User: What surface of the target does this binder cover? The target is an SCP domain-containing protein from Myxococcales, and the design is a 70-residue minibinder.

Target: MPPVRWSKQLAATAQAWADRCDFEHSQGSYGENLSARSHSSSAEEIVASWASEADHYNYASNRCAAGQVCGHYTQVVWRDSTEIGCGVAVCSRNSPFGGGEWIMAVCNYSPAGNYVGERPY

Starting binder: MKKRLKKAEKFATKLMRKHGIDPENTFIFSKLAILAYALQEMIFELMENNPKGKKAWKKLKKKKKRKKDI

Backbone model:
């Protein structure tokens, strides 16, 4: 079982992206999970929102239930993604919720996961 | 500090059980625990070291937002 490591480089990249307060993927070379929160959210709520997609993911078929998304979960559990780094920003503009403060959380993963047709583990 | 890591580990186990993920799967456990721990530290630092952040968190108590897939 390969160890998972925190990467200062990935964390710096993720934080720089979070600080832009633009809720969109960075289009970099790393795997990436985003979360936009419209209220005070705990770290647990953010991680749970990504991991709860396991409920819609079928490992045997490597398919996500119709109408659902599973890519946050599959990236979290992607076996070959051995480095992780995250950034969190409180944003006062560009709200995807129509205004007000919001939280942008970004986690980057290296090597990137979620290759089409591959199981995460 | 070290208690936050244990809290993150307990959370990871609970989360895996809730969603039918084998809690003995050590690589999934490690990923969830590291994510929870790191995000706990970042959120705590943001709230403590950003005066505007503390005010913003009070305003954020209004509602949740949906996430986007990668």
């Amino acid at each position: 079982m390969p160890p998972v490591r925190w990467s200062k480089q990935l964390a710096a990249t993720a934080q720089a992206w979070a600080d832009r307060c633009d809720f969109e993927h960075s289009q970099g070379s790393y795997g990436e999970n985003l979360s936009a929160r419209s209220h005070s959210s705990s770290a647990e709520e953010i991680v749970a929102s990504w991991a709860s997609e396991a409920d819609h993911y079928n490992y045997a078929s490597n398919r996500c239930a119709a109408g659902q998304v599973c890519g946050h979960y599959t990236q979290v559990v992607w076996r070959d993604s051995t480095e992780i780094g995250c950034g969190v920003a409180v944003c006062s503009r560009n709200s995807p919720f129509g205004g007000g403060e919001w939280i942008m959380a970004v986690c980057n993963y290296s090597p990137a996961g979620n290759y089409v047709g591959e199981r995460p583990y | 500090m070290k208690k936050r890591l244990k809290k993150a580990e307990k959370f990871a186990t609970k989360l895996m059980r809730k969603h039918g993920i084998d809690p003995e799967n050590t690589f999934i456990f490690s990923k969830l625990a590291i994510l929870a721990y790191a995000l706990q530290e970042m959120i705590f630092e943001l709230m403590e070291n950003n005066p505007k952040g503390k005010k913003a968190w009070k305003k954020l108590k209004k509602k949740k937002k949906r996430k986007k897939d990668i």

Reply: It covers a broad, largely hydrophobic surface. The binder's first helix lies along target V47, A48 and A51, while its second crosses V4, W6, V76 and V88. Its third meets target V90, I103 and the loop around S40, and a basic tail extends toward target F23 and H25. All structures and binding changes here come from a computational model rating predicted interfaces, with nothing measured.

User: Call the best binder so far the template. How does A38E/D69L compare with the start?

Reply: This variant is superior by the score and becomes the template. Binder D69 only grazes target H72, whereas L69 rests against S35, S49 and W50. Binder position 38 contacts target W6 as either alanine or glutamate. The tail may be better seated, but neither mutation can be credited alone.

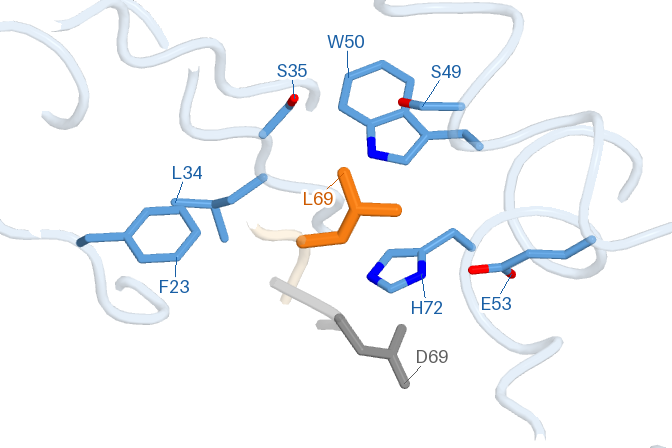
D69L near target S35, S49 and W50, with the old side chain gray, the new one orange and target residues blue. Dashes in these pictures mark polar contacts in a single prediction; a bond that most other predictions lack is treated as absent in the text.

User: What does K31W/K61T do?

Reply: It is predicted to impair binding severely. Binder K31 hydrogen-bonds to the backbone of target V76, W78 and S81. Tryptophan touches more of the surroundings but makes none of those bonds, while binder position 61 stays peripheral. Extra bulk probably cannot replace a charged amine among backbone carbonyls.

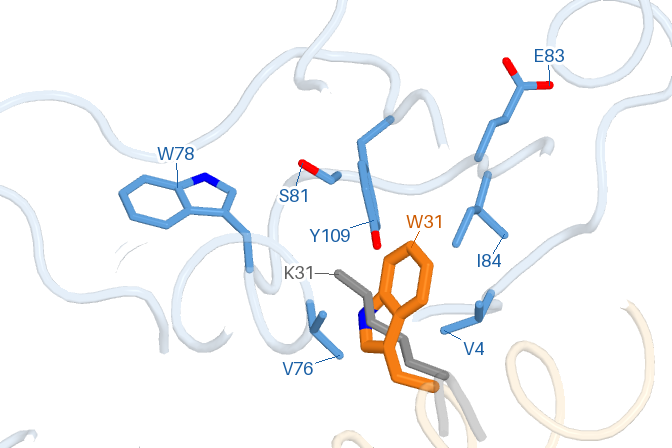
K31W beside target V76, W78 and S81.

User: And F27R/K63L?

Reply: Predicted binding is about the same, so the template stays. Binder position 27 trades packing on target R79 and Y121 for contact with M1 and a hydrogen bond to the P2 backbone. Binder position 63 largely lets go of target H39. Gains and losses may cancel.

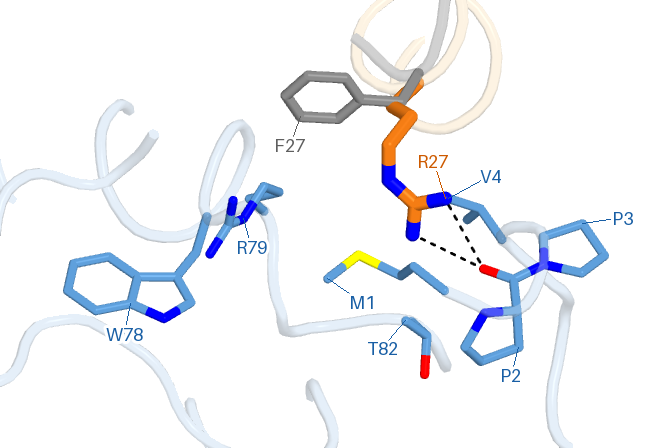
F27R near target M1, P2 and R79.

User: How does L46Y/I70Q fare?

Reply: It is level with the template by the score. Binder Y46 reaches beyond target V88 to A89 and V90, hydrogen-bonding to the latter's backbone, without evident benefit. Binder Q70 keeps the main-chain bonds to target L34 and H72, which may explain why a polar side chain is tolerated.

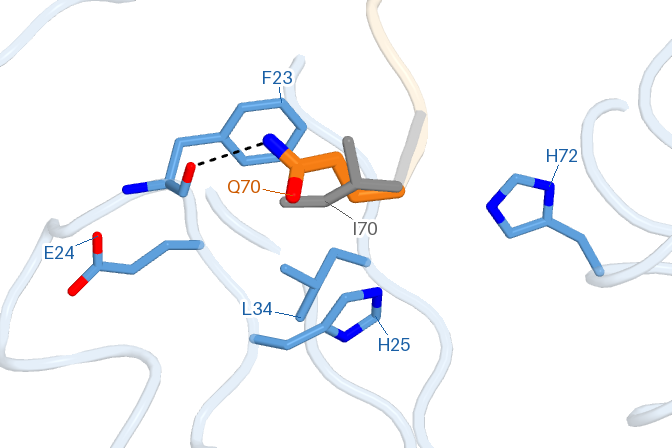
I70Q among target F23, H25, L34 and H72.

User: What about R66K/L69D?

Reply: The model sees little difference. Binder K66 loses the arginine's bonds to target S38 and F97, while D69 leaves the W50 patch for a salt bridge with target R37. That charge pair may compensate, and leucine appears dispensable here.

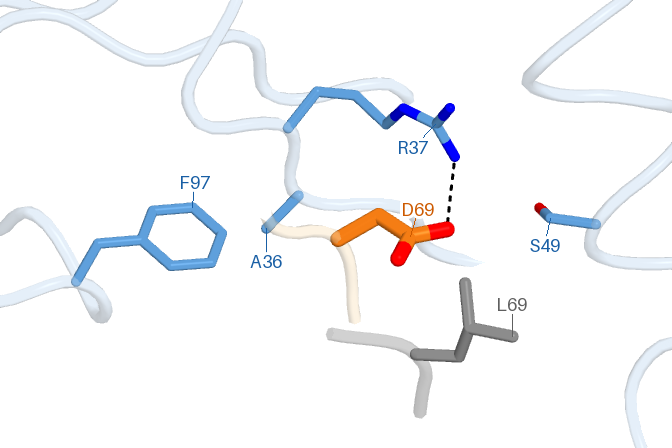
L69D near target R37 and S49.

User: What happens with F27R/L32F?

Reply: The pair is predicted to improve binding, and both mutations carry forward. Binder L32 scarcely reaches the target, but the larger phenylalanine contacts V47, A51, Y73, V76 and V77, a hydrophobic patch suited to its ring. Binder R27 gives up packing on target Y121 and bonds to the backbone of P2 and R79. Either change could contribute.

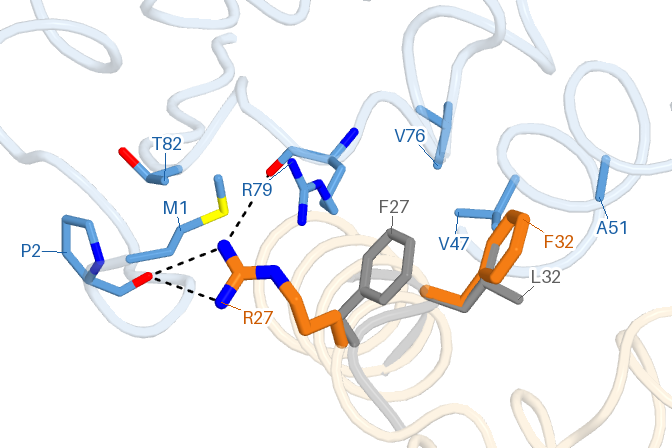
F27R and L32F with target P2, V47, A51, V76 and R79.

User: And W57F/L60M/K63R?

Reply: Superior by the score, this variant becomes the template. Binder F57 retains the tryptophan's contacts with target S40, V90 and I103. Binder M60 keeps the leucine's contacts and adds target S38. Binder R63 still lies against target H39 but gains a salt bridge to E101 and a hydrogen bond to its backbone. Together they plausibly hold these two target loops more closely.

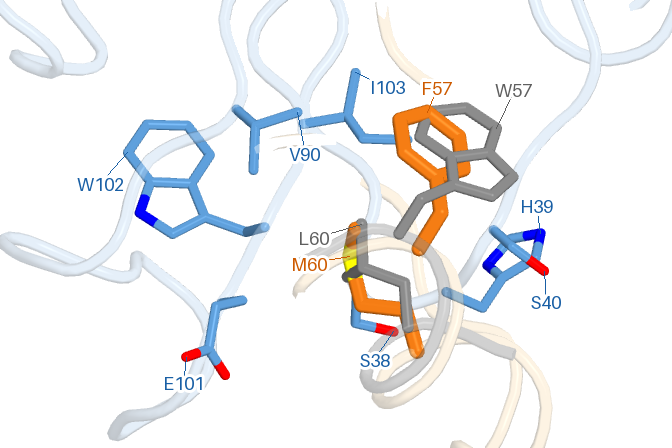
L60M and W57F against target S38, S40, V90, E101 and I103.

User: How does K68F/L69D compare?

Reply: It makes no appreciable predicted difference. Binder F68 lies on target F23, P96 and F97, just as lysine does. Binder D69 hydrogen-bonds to target S35 and S49 and pairs with R37, but approaching the negative E53 may offset those gains.

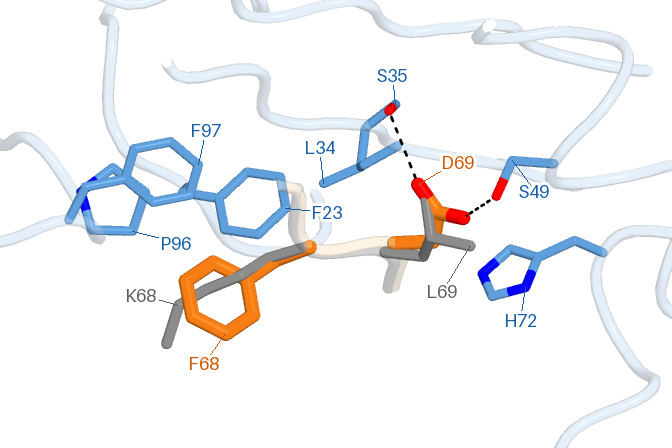
L69D and K68F near target F23, S35, S49 and F97.

User: What comes of F57L/K68V?

Reply: It is inferior by the score. Binder L57 loses target S40. Binder V68 leaves target F23, P96 and F97 for R37 and loses its main-chain bond to A36. Short, branched valine may be unable to span that aromatic patch, though either mutation could be responsible.

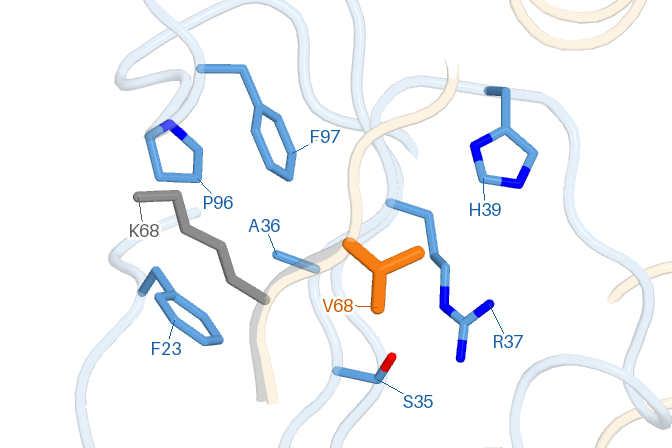
K68V with target F23, A36, R37 and F97.

User: And L15V/E38R?

Reply: Predicted binding holds steady. Binder V15 keeps target A48 but loses V47 and A51. Binder position 38 rests on target W6 despite the charge reversal, suggesting that the sign of its charge matters little.

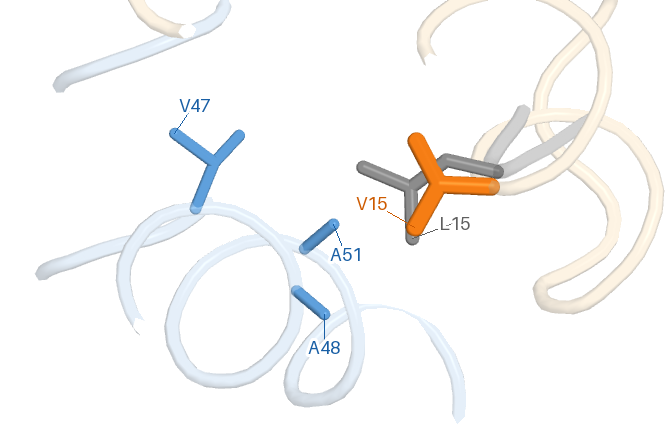
L15V facing target V47, A48 and A51.

User: What does I28V/S30D change?

Reply: Very little, by the score. The shorter binder V28 keeps target V77 and loses Y121, while binder position 30 only brushes target V4 in either form.

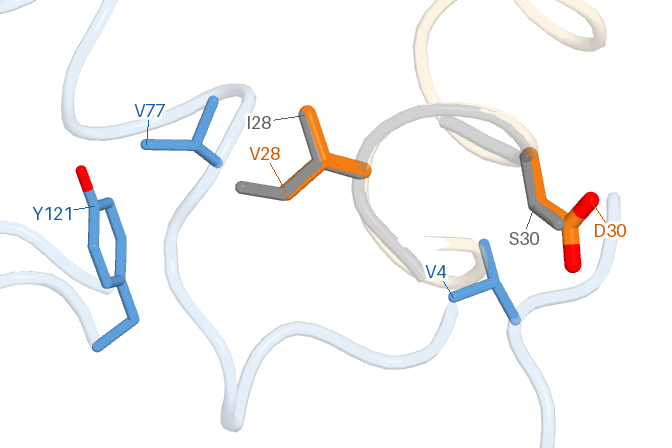
I28V and S30D near target V4, V77 and Y121.

User: What about L15K/K52R?

Reply: These mutations are predicted to impair binding. Binder K15 loses target V47 and A51, and nearby binder H19 loses its hydrogen bond to target D55, although binder R52 gains one to the target's V90 backbone. Valine at 15 sheds the same packing without evident cost, so placing a charge against this nonpolar surface is a likelier problem.

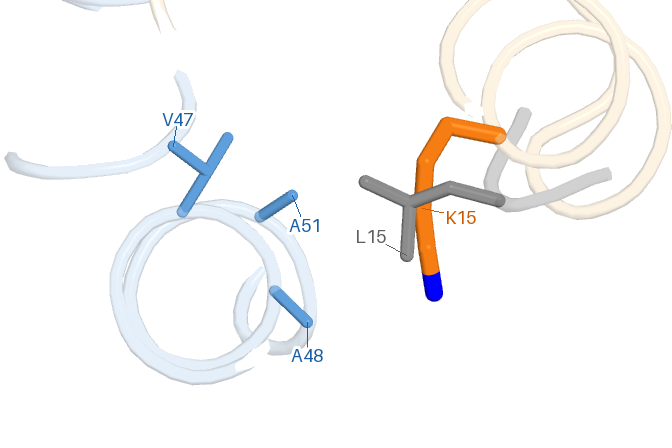
L15K beside target V47, A48 and A51.

User: How does F32I/L69N do?

Reply: It roughly ties with the template. Binder I32 loses most of the phenylalanine's packing, while N69 hydrogen-bonds to target S35 and S49 and stays against W50. Either those bonds compensate, or the ring at binder position 32 matters less than its contacts suggest.

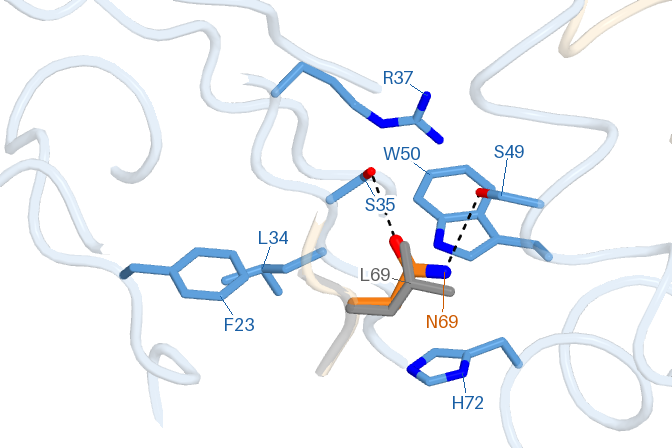
L69N among target S35, S49, W50 and H72.

User: And L35A/G53S/L69M?

Reply: By the score, this variant is inferior. Trimming binder L35 to alanine removes packing on target V76 and C107. Binder S53 gains contact with target V90, and M69 exchanges target S35 for H72. Lost hydrophobic bulk at binder position 35 is a plausible cause, though it is not isolated.

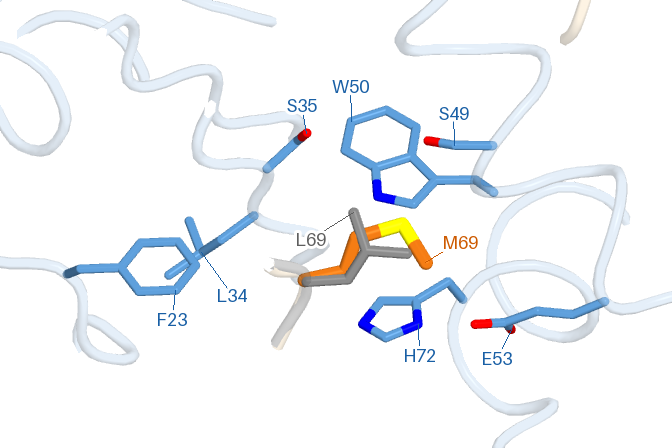
L69M near target S35, S49, W50 and H72.

User: What is the effect of K61R/R66K?

Reply: Modelled binding is essentially unchanged. Binder position 61 remains at the fringe near target S40. Here binder K66 preserves the main-chain bonds to target S38 and the contact with F97, and both swaps conserve charge.

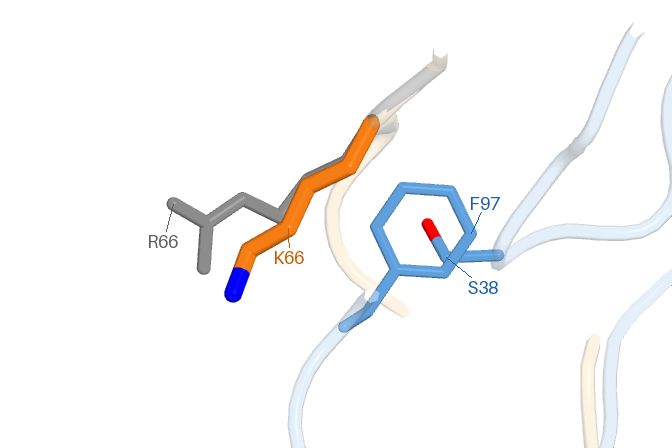
R66K beside target S38 and F97.

User: What about K31Y/L46F/R63L?

Reply: It is far inferior by the score. Binder Y31 bonds to the backbone of target W78, R79 and S81, but loses the V76 bond and I84 contact. Binder F46 loses target V88, and L63 forfeits the bonds to target E101. The blame may be shared, yet both variants with a ring at binder position 31 fall steeply, suggesting that lysine's charge or slender shape matters.

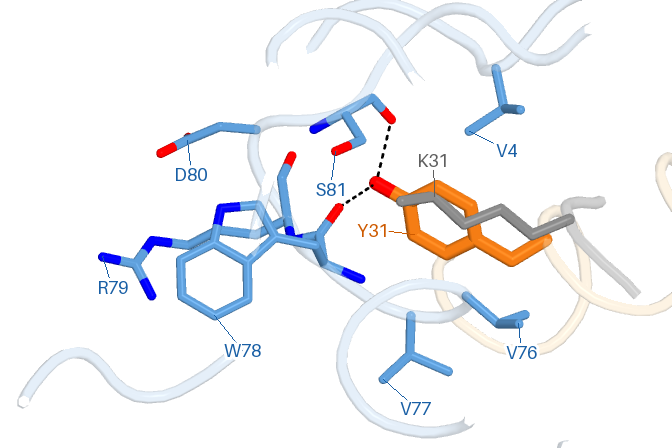
K31Y among target V76, W78, R79 and S81.

User: And M42I/R63K/L69D?

Reply: The combination is predicted to impair binding. Binder I42 loses target C86 and G87, K63 loses the bonds to target E101, and D69 turns toward target R37. Since L69D is tolerated in other variants, the first two mutations are the likelier causes.

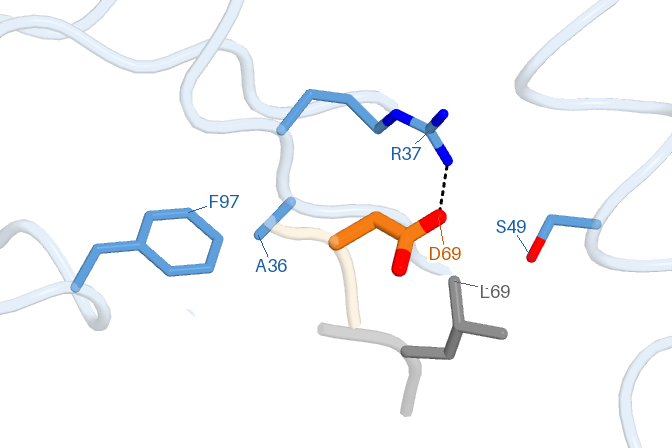
L69D with target A36, R37 and S49.

User: How does I28V/K68R fare?

Reply: The score hardly moves. Binder V28 again loses target Y121. Binder R68 drops target P96 but keeps F23, F97 and the main-chain bond to A36, so another long side chain seems acceptable.

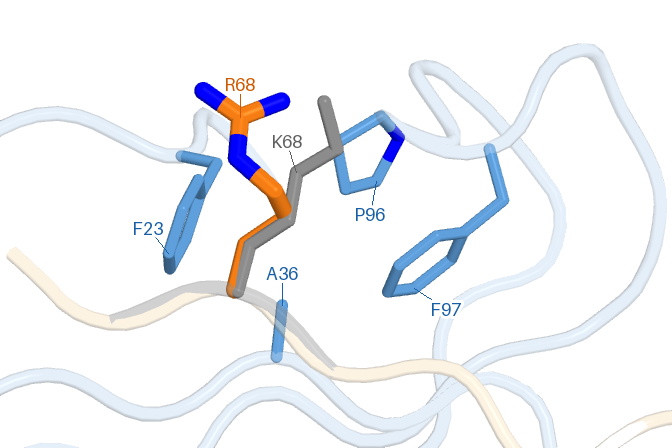
K68R near target F23, A36, P96 and F97.

User: What does K31E/K68M do?

Reply: It is inferior to the template by the score. Binder M68 preserves the lysine's contacts, whereas E31 loses every hydrogen bond to the backbone of target V76, W78 and S81. A carboxylate cannot donate to carbonyls, which points to K31E as the probable cause.

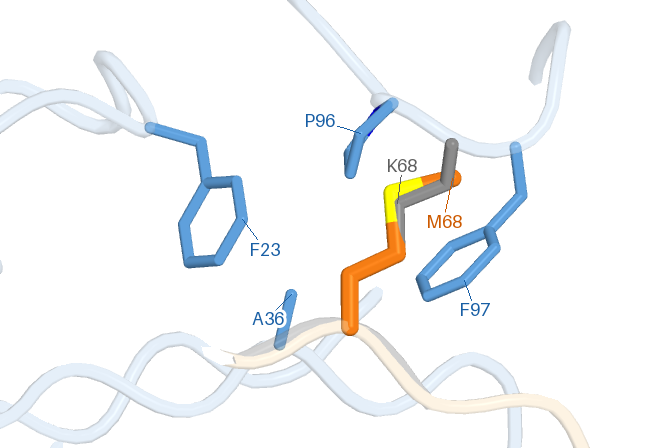
K68M against target F23, A36, P96 and F97.

User: Which design is best overall, and what does this target want?

Reply: The best carries F27R/L32F/A38E/W57F/L60M/K63R/D69L. It is far superior to the start by the score, and its interface is predicted with confidence.

Final binder: MKKRLKKAEKFATKLMRKHGIDPENTRIFSKFAILAYELQEMIFELMENNPKGKKAFKKMKKRKKRKKLI

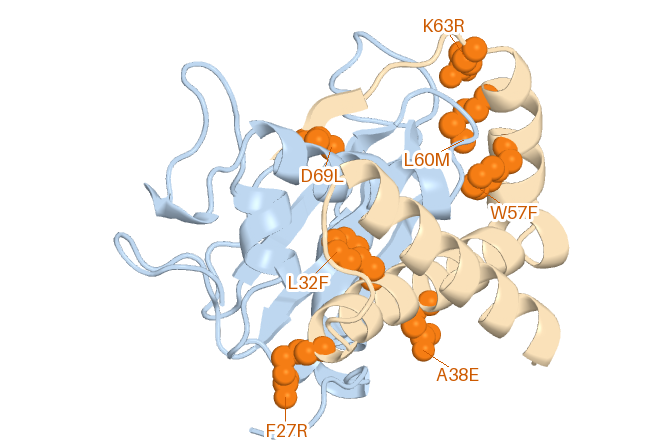
The whole final complex, with the target pale blue, the binder pale orange and side chains that differ from the start as orange spheres.

Because the mutations come in groups, preferences at single positions are inferences. The predictions most clearly favor lysine at binder position 31, bonding to the backbone of target V76, W78 and S81. Along the helices they favor hydrophobic side chains: binder L15 and F32 near target V47 and A51, binder L35 on target V76 and C107, and binder M42 across target W6 and C86 to V88. They also favor binder F57, M60 and R63 together, with the first two on target S40 and I103 and the arginine paired with E101.

The binder's tail relies partly on main-chain hydrogen bonds and appears more permissive. Position 68 suits a long or aromatic side chain over target F23 and F97, while 69 accepts leucine, aspartate or asparagine. The predictions argue against an aromatic or acidic residue at binder position 31, lysine at 15, alanine at 35, and side chains that branch near the backbone at 42 or 68.